# Designing a minibinder against a Bacteroidota acylphosphatase

The target is an acylphosphatase from Bacteroidota, a small enzyme that hydrolyses acyl phosphates. The binder is a helical miniprotein of 79 residues.

Target sequence: MQKGLSARISGKVQGVWFRGSTQLKARELGVTGWVKNEPDESVRLQAFGEENALERLLSWCHSGPKHARVEKVDHSYIPHEIHQDFIIVRDL

Starting binder: DILEFARDMVKDFIEDVEYNDPGVKELLKDFLKLIKELYEEEKSSMSKEEREKFKSLIDFLEKLGPNFDPRALRRYIRR

Folding the sequences together gives this model.
């Protein structure tokens, strides 16, 4: 069943390559969407795909890449949206 | 396109990494390992030209290890 996931990850999660690691994990899982660093030092994402794949992505977010220290993951499920890829959103 | 994906990952790594962090060398080592693993998994799906460009990216990252300079990485990616 196709769903969407919205998540906000807090802790030592910027400066540790969280966005790139998320993109790699999403590619592995067949999940589309986006990930962004937020000004409050959190990481925010929306991901779209099979429910089981989203659950695996969410589980991974609680650990993150090796050098991250994840303190909290706030999430909600949202309606599926069609996205072509999983992208990193960057400031201009 | 696996080469463009790898280039985007390198660009994000440069932009995301805190260069004053004493752990940056270990982070670069782990990143390089991931890029090499990606190459080995996907090389059969790449053209000869794509493989050569991918290997050049790996070689560039390897030469930067102990003297990491984000400005040098940015110049490489813009090429």
């Amino acid at each position: 069943m196709q769903k969407g996931l919205s998540a906000r990850i807090s802790g030592k999660v910027q400066g540790v390559w969280f966005r790139g690691s998320t993109q790699l994990k999403a590619r592995e899982l067949g999940v589309t969407g986006w990930v962004k660093n937020e000004p409050d030092e959190s990481v925010r994402l929306q991901a779209f795909g099979e429910e089981n794949a989203l659950e695996r992505l969410l589980s991974w977010c609680h650990s993150g890449p090796k050098h991250a220290r994840v303190e909290k993951v706030d999430h909600s499920y949202i309606p599926h949206e069609i996205h072509q890829d999983f992208i990193i959103v960057r400031d201009l | 396109d696996i080469l463009e994906f790898a280039r985007d990952m390198v660009k994000d790594f440069i932009e995301d990494v805190e260069y004053n962090d004493p752990g940056v060398k270990e982070l670069l080592k782990d990143f390089l390992k991931l890029i090499k693993e990606l190459y080995e998994e996907e090389k059969s799906s790449m053209s000869k030209e794509e493989r050569e460009k991918f290997k050049s990216l790996i070689d560039f990252l390897e030469k930067l290890g102990p003297n990491f300079d984000p400005r040098a990485l940015r110049r490489y990616i813009r090429r």

The site spans the target loop from Q14 to W17, the helix that follows it, a second loop from G64 to H67, and nearby N37, I88 and R90. The binder meets it mainly with helices 1 and 2. All structures and binding outcomes here come from computer prediction, and none has been measured. Each round makes one or more swaps in the incumbent, the best design so far, and compares the result with it.

Round 1. The pair of swaps M9L and E41R appears to improve predicted binding. On binder helix 1, M9 packs against target W17 and L24, while the branched leucine keeps W17 and touches G20 in place of L24. On helix 2, E41 has no steady partner, but arginine reaches target E28 and forms a salt bridge. Binder D8 loses its backbone hydrogen bond to target R90. Either a closer nonpolar fit or the new charge pair could explain the gain, and both swaps go forward.

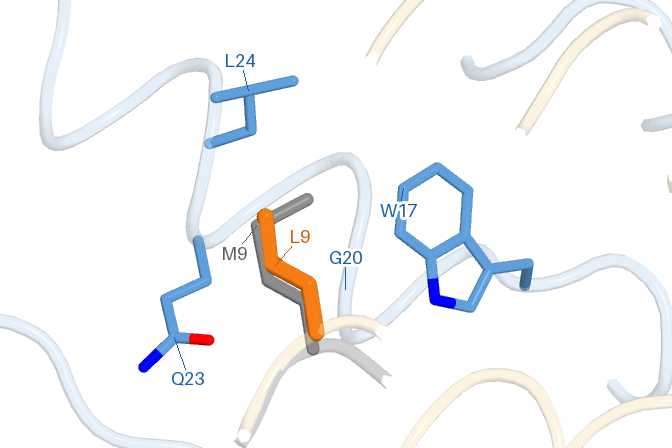
M9L beside target W17, G20, Q23 and L24, with the old side chain in gray, the new one in orange and the target's residues in blue. Throughout, dashed lines are the polar contacts of just the one model drawn; the discussion ignores those that don't recur across predictions.

Round 2. What E26Q does to predicted binding is leave it about as it is. E26, on binder helix 2, forms a salt bridge with target K66 and rests against H67. Glutamine keeps the H67 contact but lacks the charge for the bridge, and binder L9 picks up target Q23. The bridge seems to be worth little, as is common for charge pairs open to water. The incumbent stays.

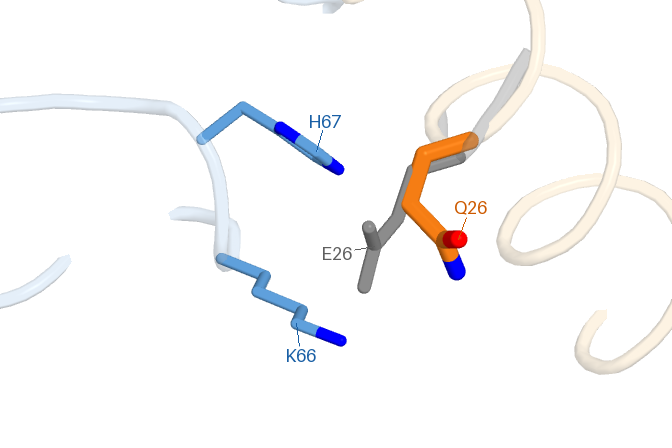
E26Q with target K66 and H67.

Round 3. The thing to know about D12L is that it is predicted to weaken the interaction. D12, on binder helix 1, forms salt bridges with target R19 and R90, hydrogen bonds to W17 and the backbone of G20, and packs against R19 and I88. With leucine there is no reliable placement of the binder, so I cannot describe new contacts. Leucine is similar in shape but can neither pair with arginine nor hydrogen bond through its side chain, which is the likely problem. D12 is kept.

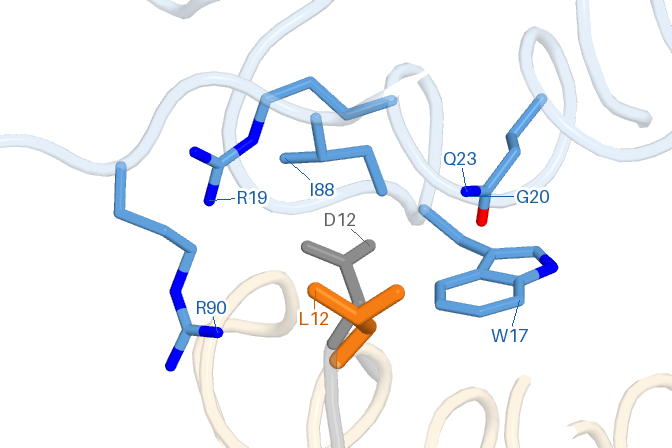
D12L among target W17, R19, G20, Q23, I88 and R90.

Round 4. After L27Y, computed binding remains comparable. L27, on binder helix 2, lies against target V16 and H67, whereas tyrosine touches only H67. Elsewhere, binder D16 gains contact with target G15, and binder E26 loses its bridge to K66. The ring seems to be accommodated without offering any advantage, so leucine stays.

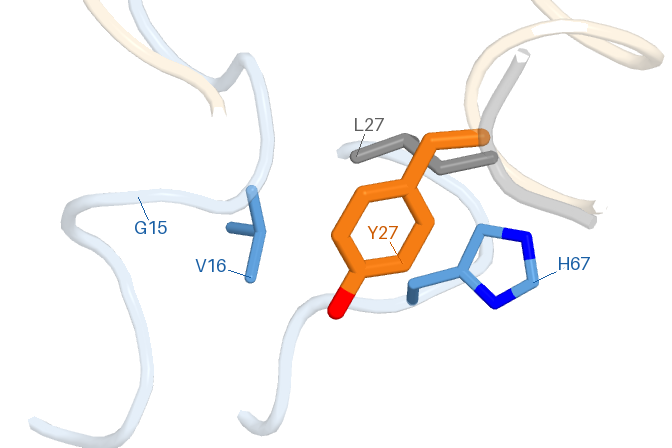
L27Y near target G15, V16 and H67.

Round 5. Set against the incumbent, the R71E variant is predicted to bind about equally well. Position 71 is on binder helix 4, and neither residue makes steady contact with the target, so reversing the charge there plausibly matters little. The bridge from binder E26 to target K66 again disappears without apparent cost. The swap is not kept.

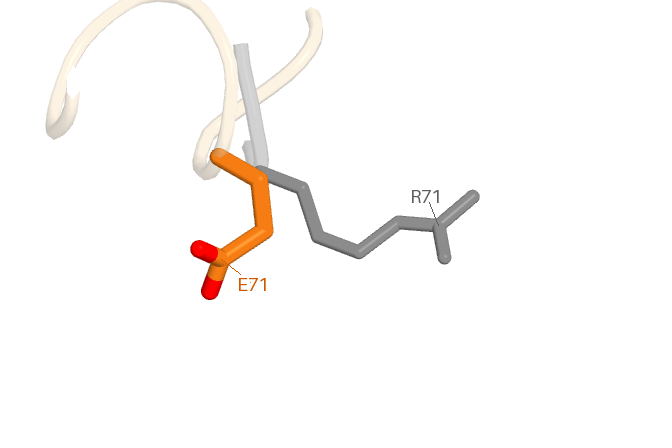
R71E, with no target residue close enough to draw.

Round 6. F31D appears to impair predicted binding severely. F31, on binder helix 2, packs against target W17, a tryptophan also contacted by binder L9, F13 and L34. The aspartate variant yields no trustworthy docked structure. My reading is that a charge in this nonpolar cluster would have to shed its water with nothing to pair with, and might unsettle the binder's own fold too. The incumbent stands.

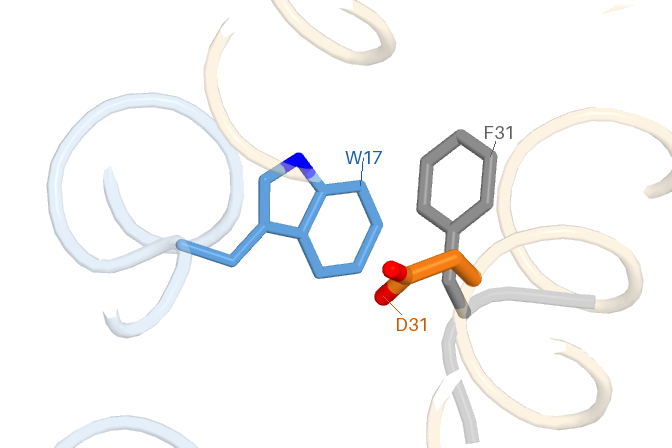
F31D next to target W17.

Round 7. What F31A does to modelled binding is strengthen it. Alanine still touches target W17, despite having only a methyl group in place of the phenylalanine side chain. Binder D8 gains a hydrogen bond to target Q23, plus a backbone hydrogen bond and a salt bridge to R90, while binder E26 loses K66 and H67. Removing bulk may let the helices settle differently around the tryptophan. That suggests the trouble with aspartate was its charge rather than the missing ring. A31 joins the incumbent.

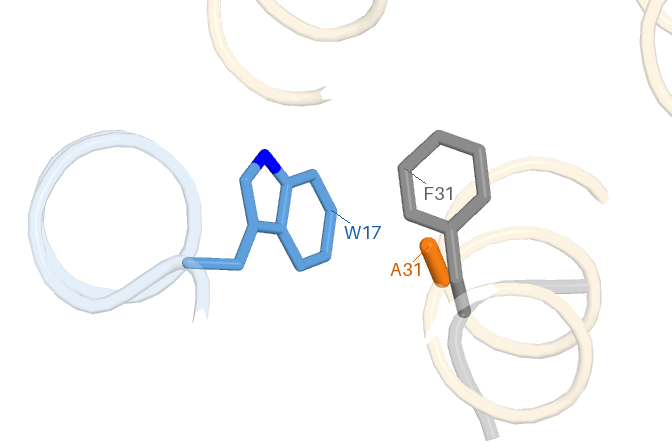
F31A next to target W17.

Round 8. The thing to know about D30Y with L34Q is that the combination strengthens the predicted interaction. Both lie on binder helix 2. D30 makes a salt bridge to target K66 and a hydrogen bond to H67; tyrosine trades these for packing against W17, P65 and K66. Q34 touches target W17 and L24 just as leucine does. Binder E26 regains H67, and binder D12 loses its hydrogen bond to W17. An aromatic ring suits tryptophan and proline neighbours, making Y30 a tempting explanation, but neither swap is tested alone. Both are carried forward.

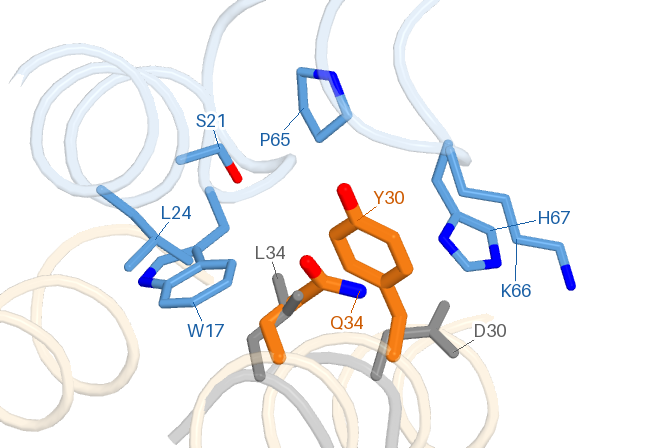
D30Y and L34Q with target W17, S21, L24, P65, K66 and H67.

Round 9. After L9Q together with R71E, predicted binding deteriorates sharply. In the incumbent, binder L9 packs against target W17, G20, Q23 and L24, with a backbone hydrogen bond to W17. Glutamine still touches G20 and hydrogen bonds to its backbone and to Q23, but gives up W17 and L24. Binder D16 also loses contacts with target G15 and V16. Position 71 remains out of contact, and R71E alone changed little in an earlier incumbent, so suspicion falls on L9Q. New hydrogen bonds apparently cannot replace nonpolar packing here. Neither swap is kept.

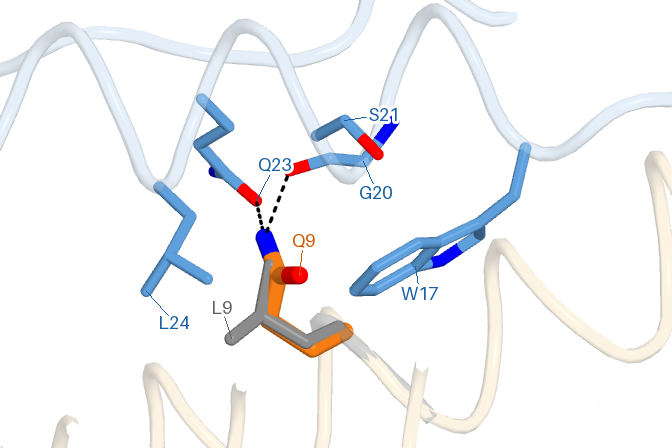
L9Q among target W17, G20, S21, Q23 and L24.

Round 10. Compared with the incumbent, the L27M variant is predicted to bind better. Binder M27 touches the same target residues as leucine, V16 and H67. Binder V17 now packs against target W17, while binder E26 slips away from H67. These contacts do not fully explain the gain, though a flexible, unbranched side chain may fit between the two target loops more easily than leucine or tyrosine. M27 goes forward.

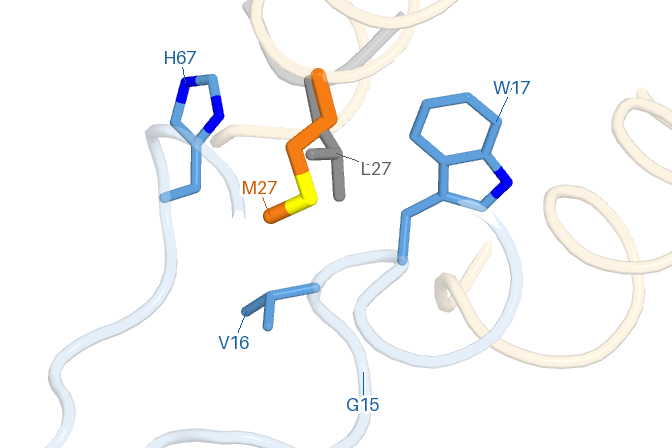
L27M beside target G15, V16, W17 and H67.

Round 11. Together, K11L, D12E and L73I appear to improve computed binding. Only position 12 has steady target contact. In this incumbent, D12 bridges to target R19 alone; the longer glutamate bridges to both R19 and R90 and still packs on R19 and I88, though it gives up G20. Binder D8 and E15 lose their own bridges to R90, and L9 loses Q23. Extra reach with the same charge could explain the gain. But K11L also removes a positive charge that lay near target R90 in the starting design, and L73I might adjust packing around helix 4, so the credit cannot be assigned. All three are kept.

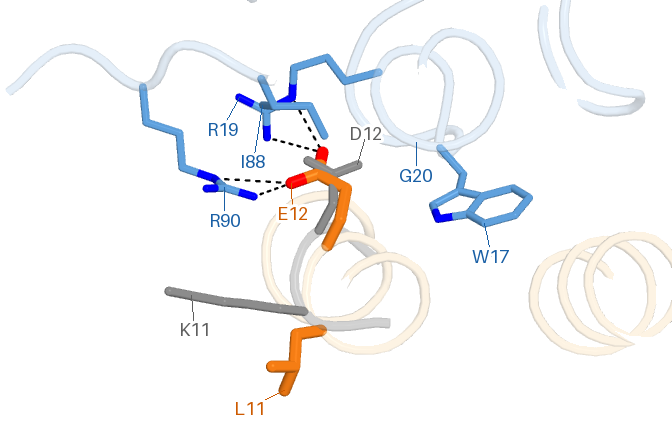
D12E and K11L with target W17, R19, G20, I88 and R90.

Round 12. What K55E does to predicted binding is leave it essentially unchanged. Position 55, on binder helix 3, has no steady target partner as either lysine or glutamate, and no contacts shift elsewhere. Its charge is presumably too remote to matter, and the incumbent stays.

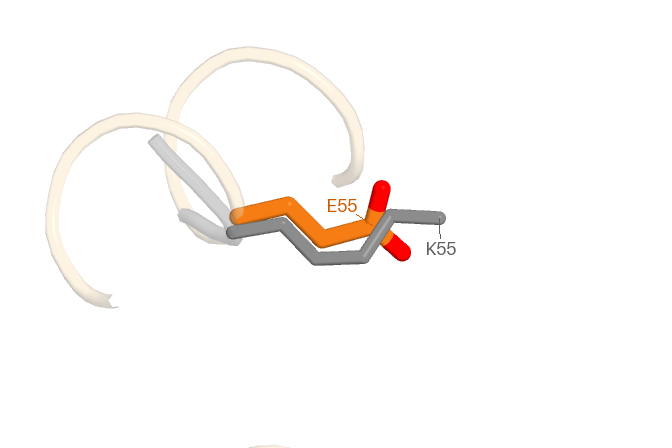
K55E, with no target residue within drawing range.

Round 13. The thing to know about I2T with E26D is that the pair leaves the modelled interaction much as it was. Binder position 2, at the start of helix 1, only grazes target R27 before and after. Position 26 likewise just brushes target H67 with either acid. Such marginal contacts probably offer little to gain or lose, and neither swap is adopted.

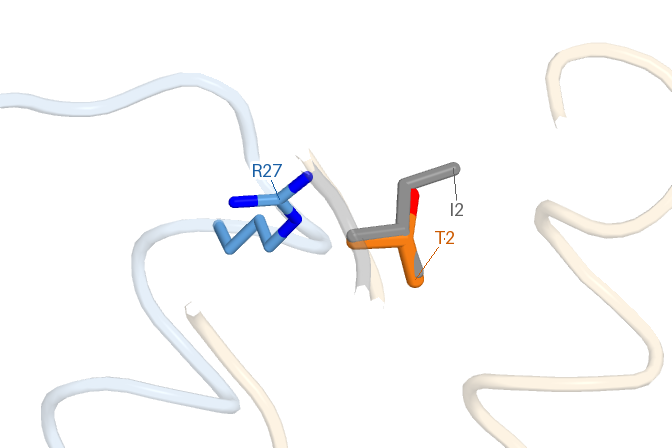
I2T near target R27.

Round 14. After L3A, E18K and N67G, expected binding remains comparable. Position 3 is on binder helix 1 and the other two are in binder loops. None holds a steady contact with the target before or after, which fits the outcome. The incumbent is unchanged.

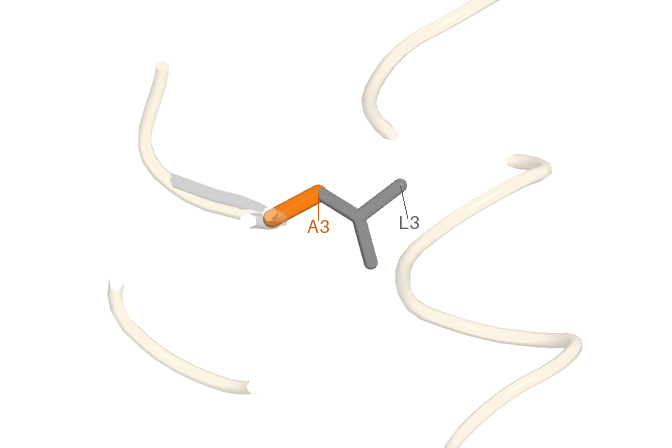
L3A, with no target residue near enough to show.

Round 15. Weighed against the incumbent, the variant with I2T alone is predicted to be about equivalent. Binder T2, like isoleucine, hardly reaches target R27. This argues against two opposing effects having cancelled in round 13. I2 stays.

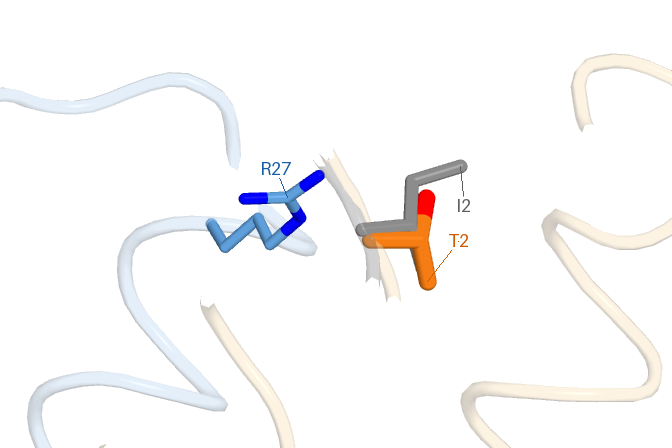
I2T on its own, beside target R27.

Round 16. E12K appears to impair predicted binding. Binder E12 pairs with target R19 and R90, whereas lysine loses both bridges and keeps only the packing against I88. Binder L9 also loses its hold on target W17, and binder D16 its hydrogen bond to the G15 backbone. A positive charge facing two arginines is probably repelled, disturbing that stretch of helix 1. Along with D12L, this points to a need for an acid here. E12 is retained.

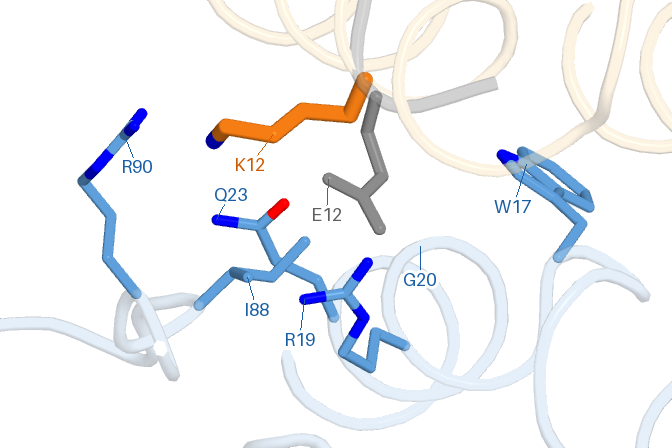
E12K among target W17, R19, G20, Q23, I88 and R90.

The best design overall is the incumbent from round 11, carrying M9L, K11L, D12E, L27M, D30Y, F31A, L34Q, E41R and L73I. It is predicted to bind far better than the starting design, and its interface is modelled with confidence.

Final binder: DILEFARDLVLEFIEDVEYNDPGVKEMLKYALKQIKELYEREKSSMSKEEREKFKSLIDFLEKLGPNFDPRAIRRYIRR

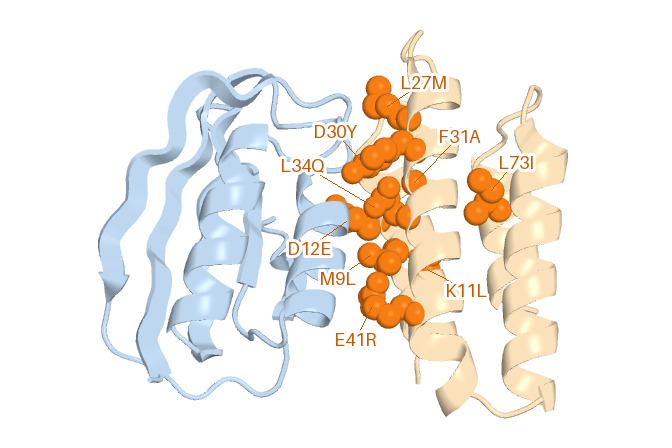
The final complex, with the target in pale blue, the binder in pale orange and the side chains that differ from the start as orange spheres.

The predictions favor a largely nonpolar enclosure for target W17, formed by binder L9, F13, Y30, A31 and Q34. Position 9 seems to need a hydrophobic side chain, and position 31 does best with a small, uncharged one. Methionine is the best of those tried at 27, against target V16 and H67. Tyrosine at 30 and glutamine at 34 are supported only as a pair. Binder F5 and L38 extend the packing over target L24, though neither was varied.

Beside this patch, the predictions favor acids: binder E12 between target R19 and R90, and the untested D16 against R19 and the backbone of G15 and W17. Peripheral charge pairs look less important. The bridge from binder E26 to target K66 is dispensable, and the one from binder R41 to target E28 is absent from the final model, where binder E42 pairs with target R27. Avoid a polar side chain at 9, a charge at 31, and a hydrophobic or positive residue at 12.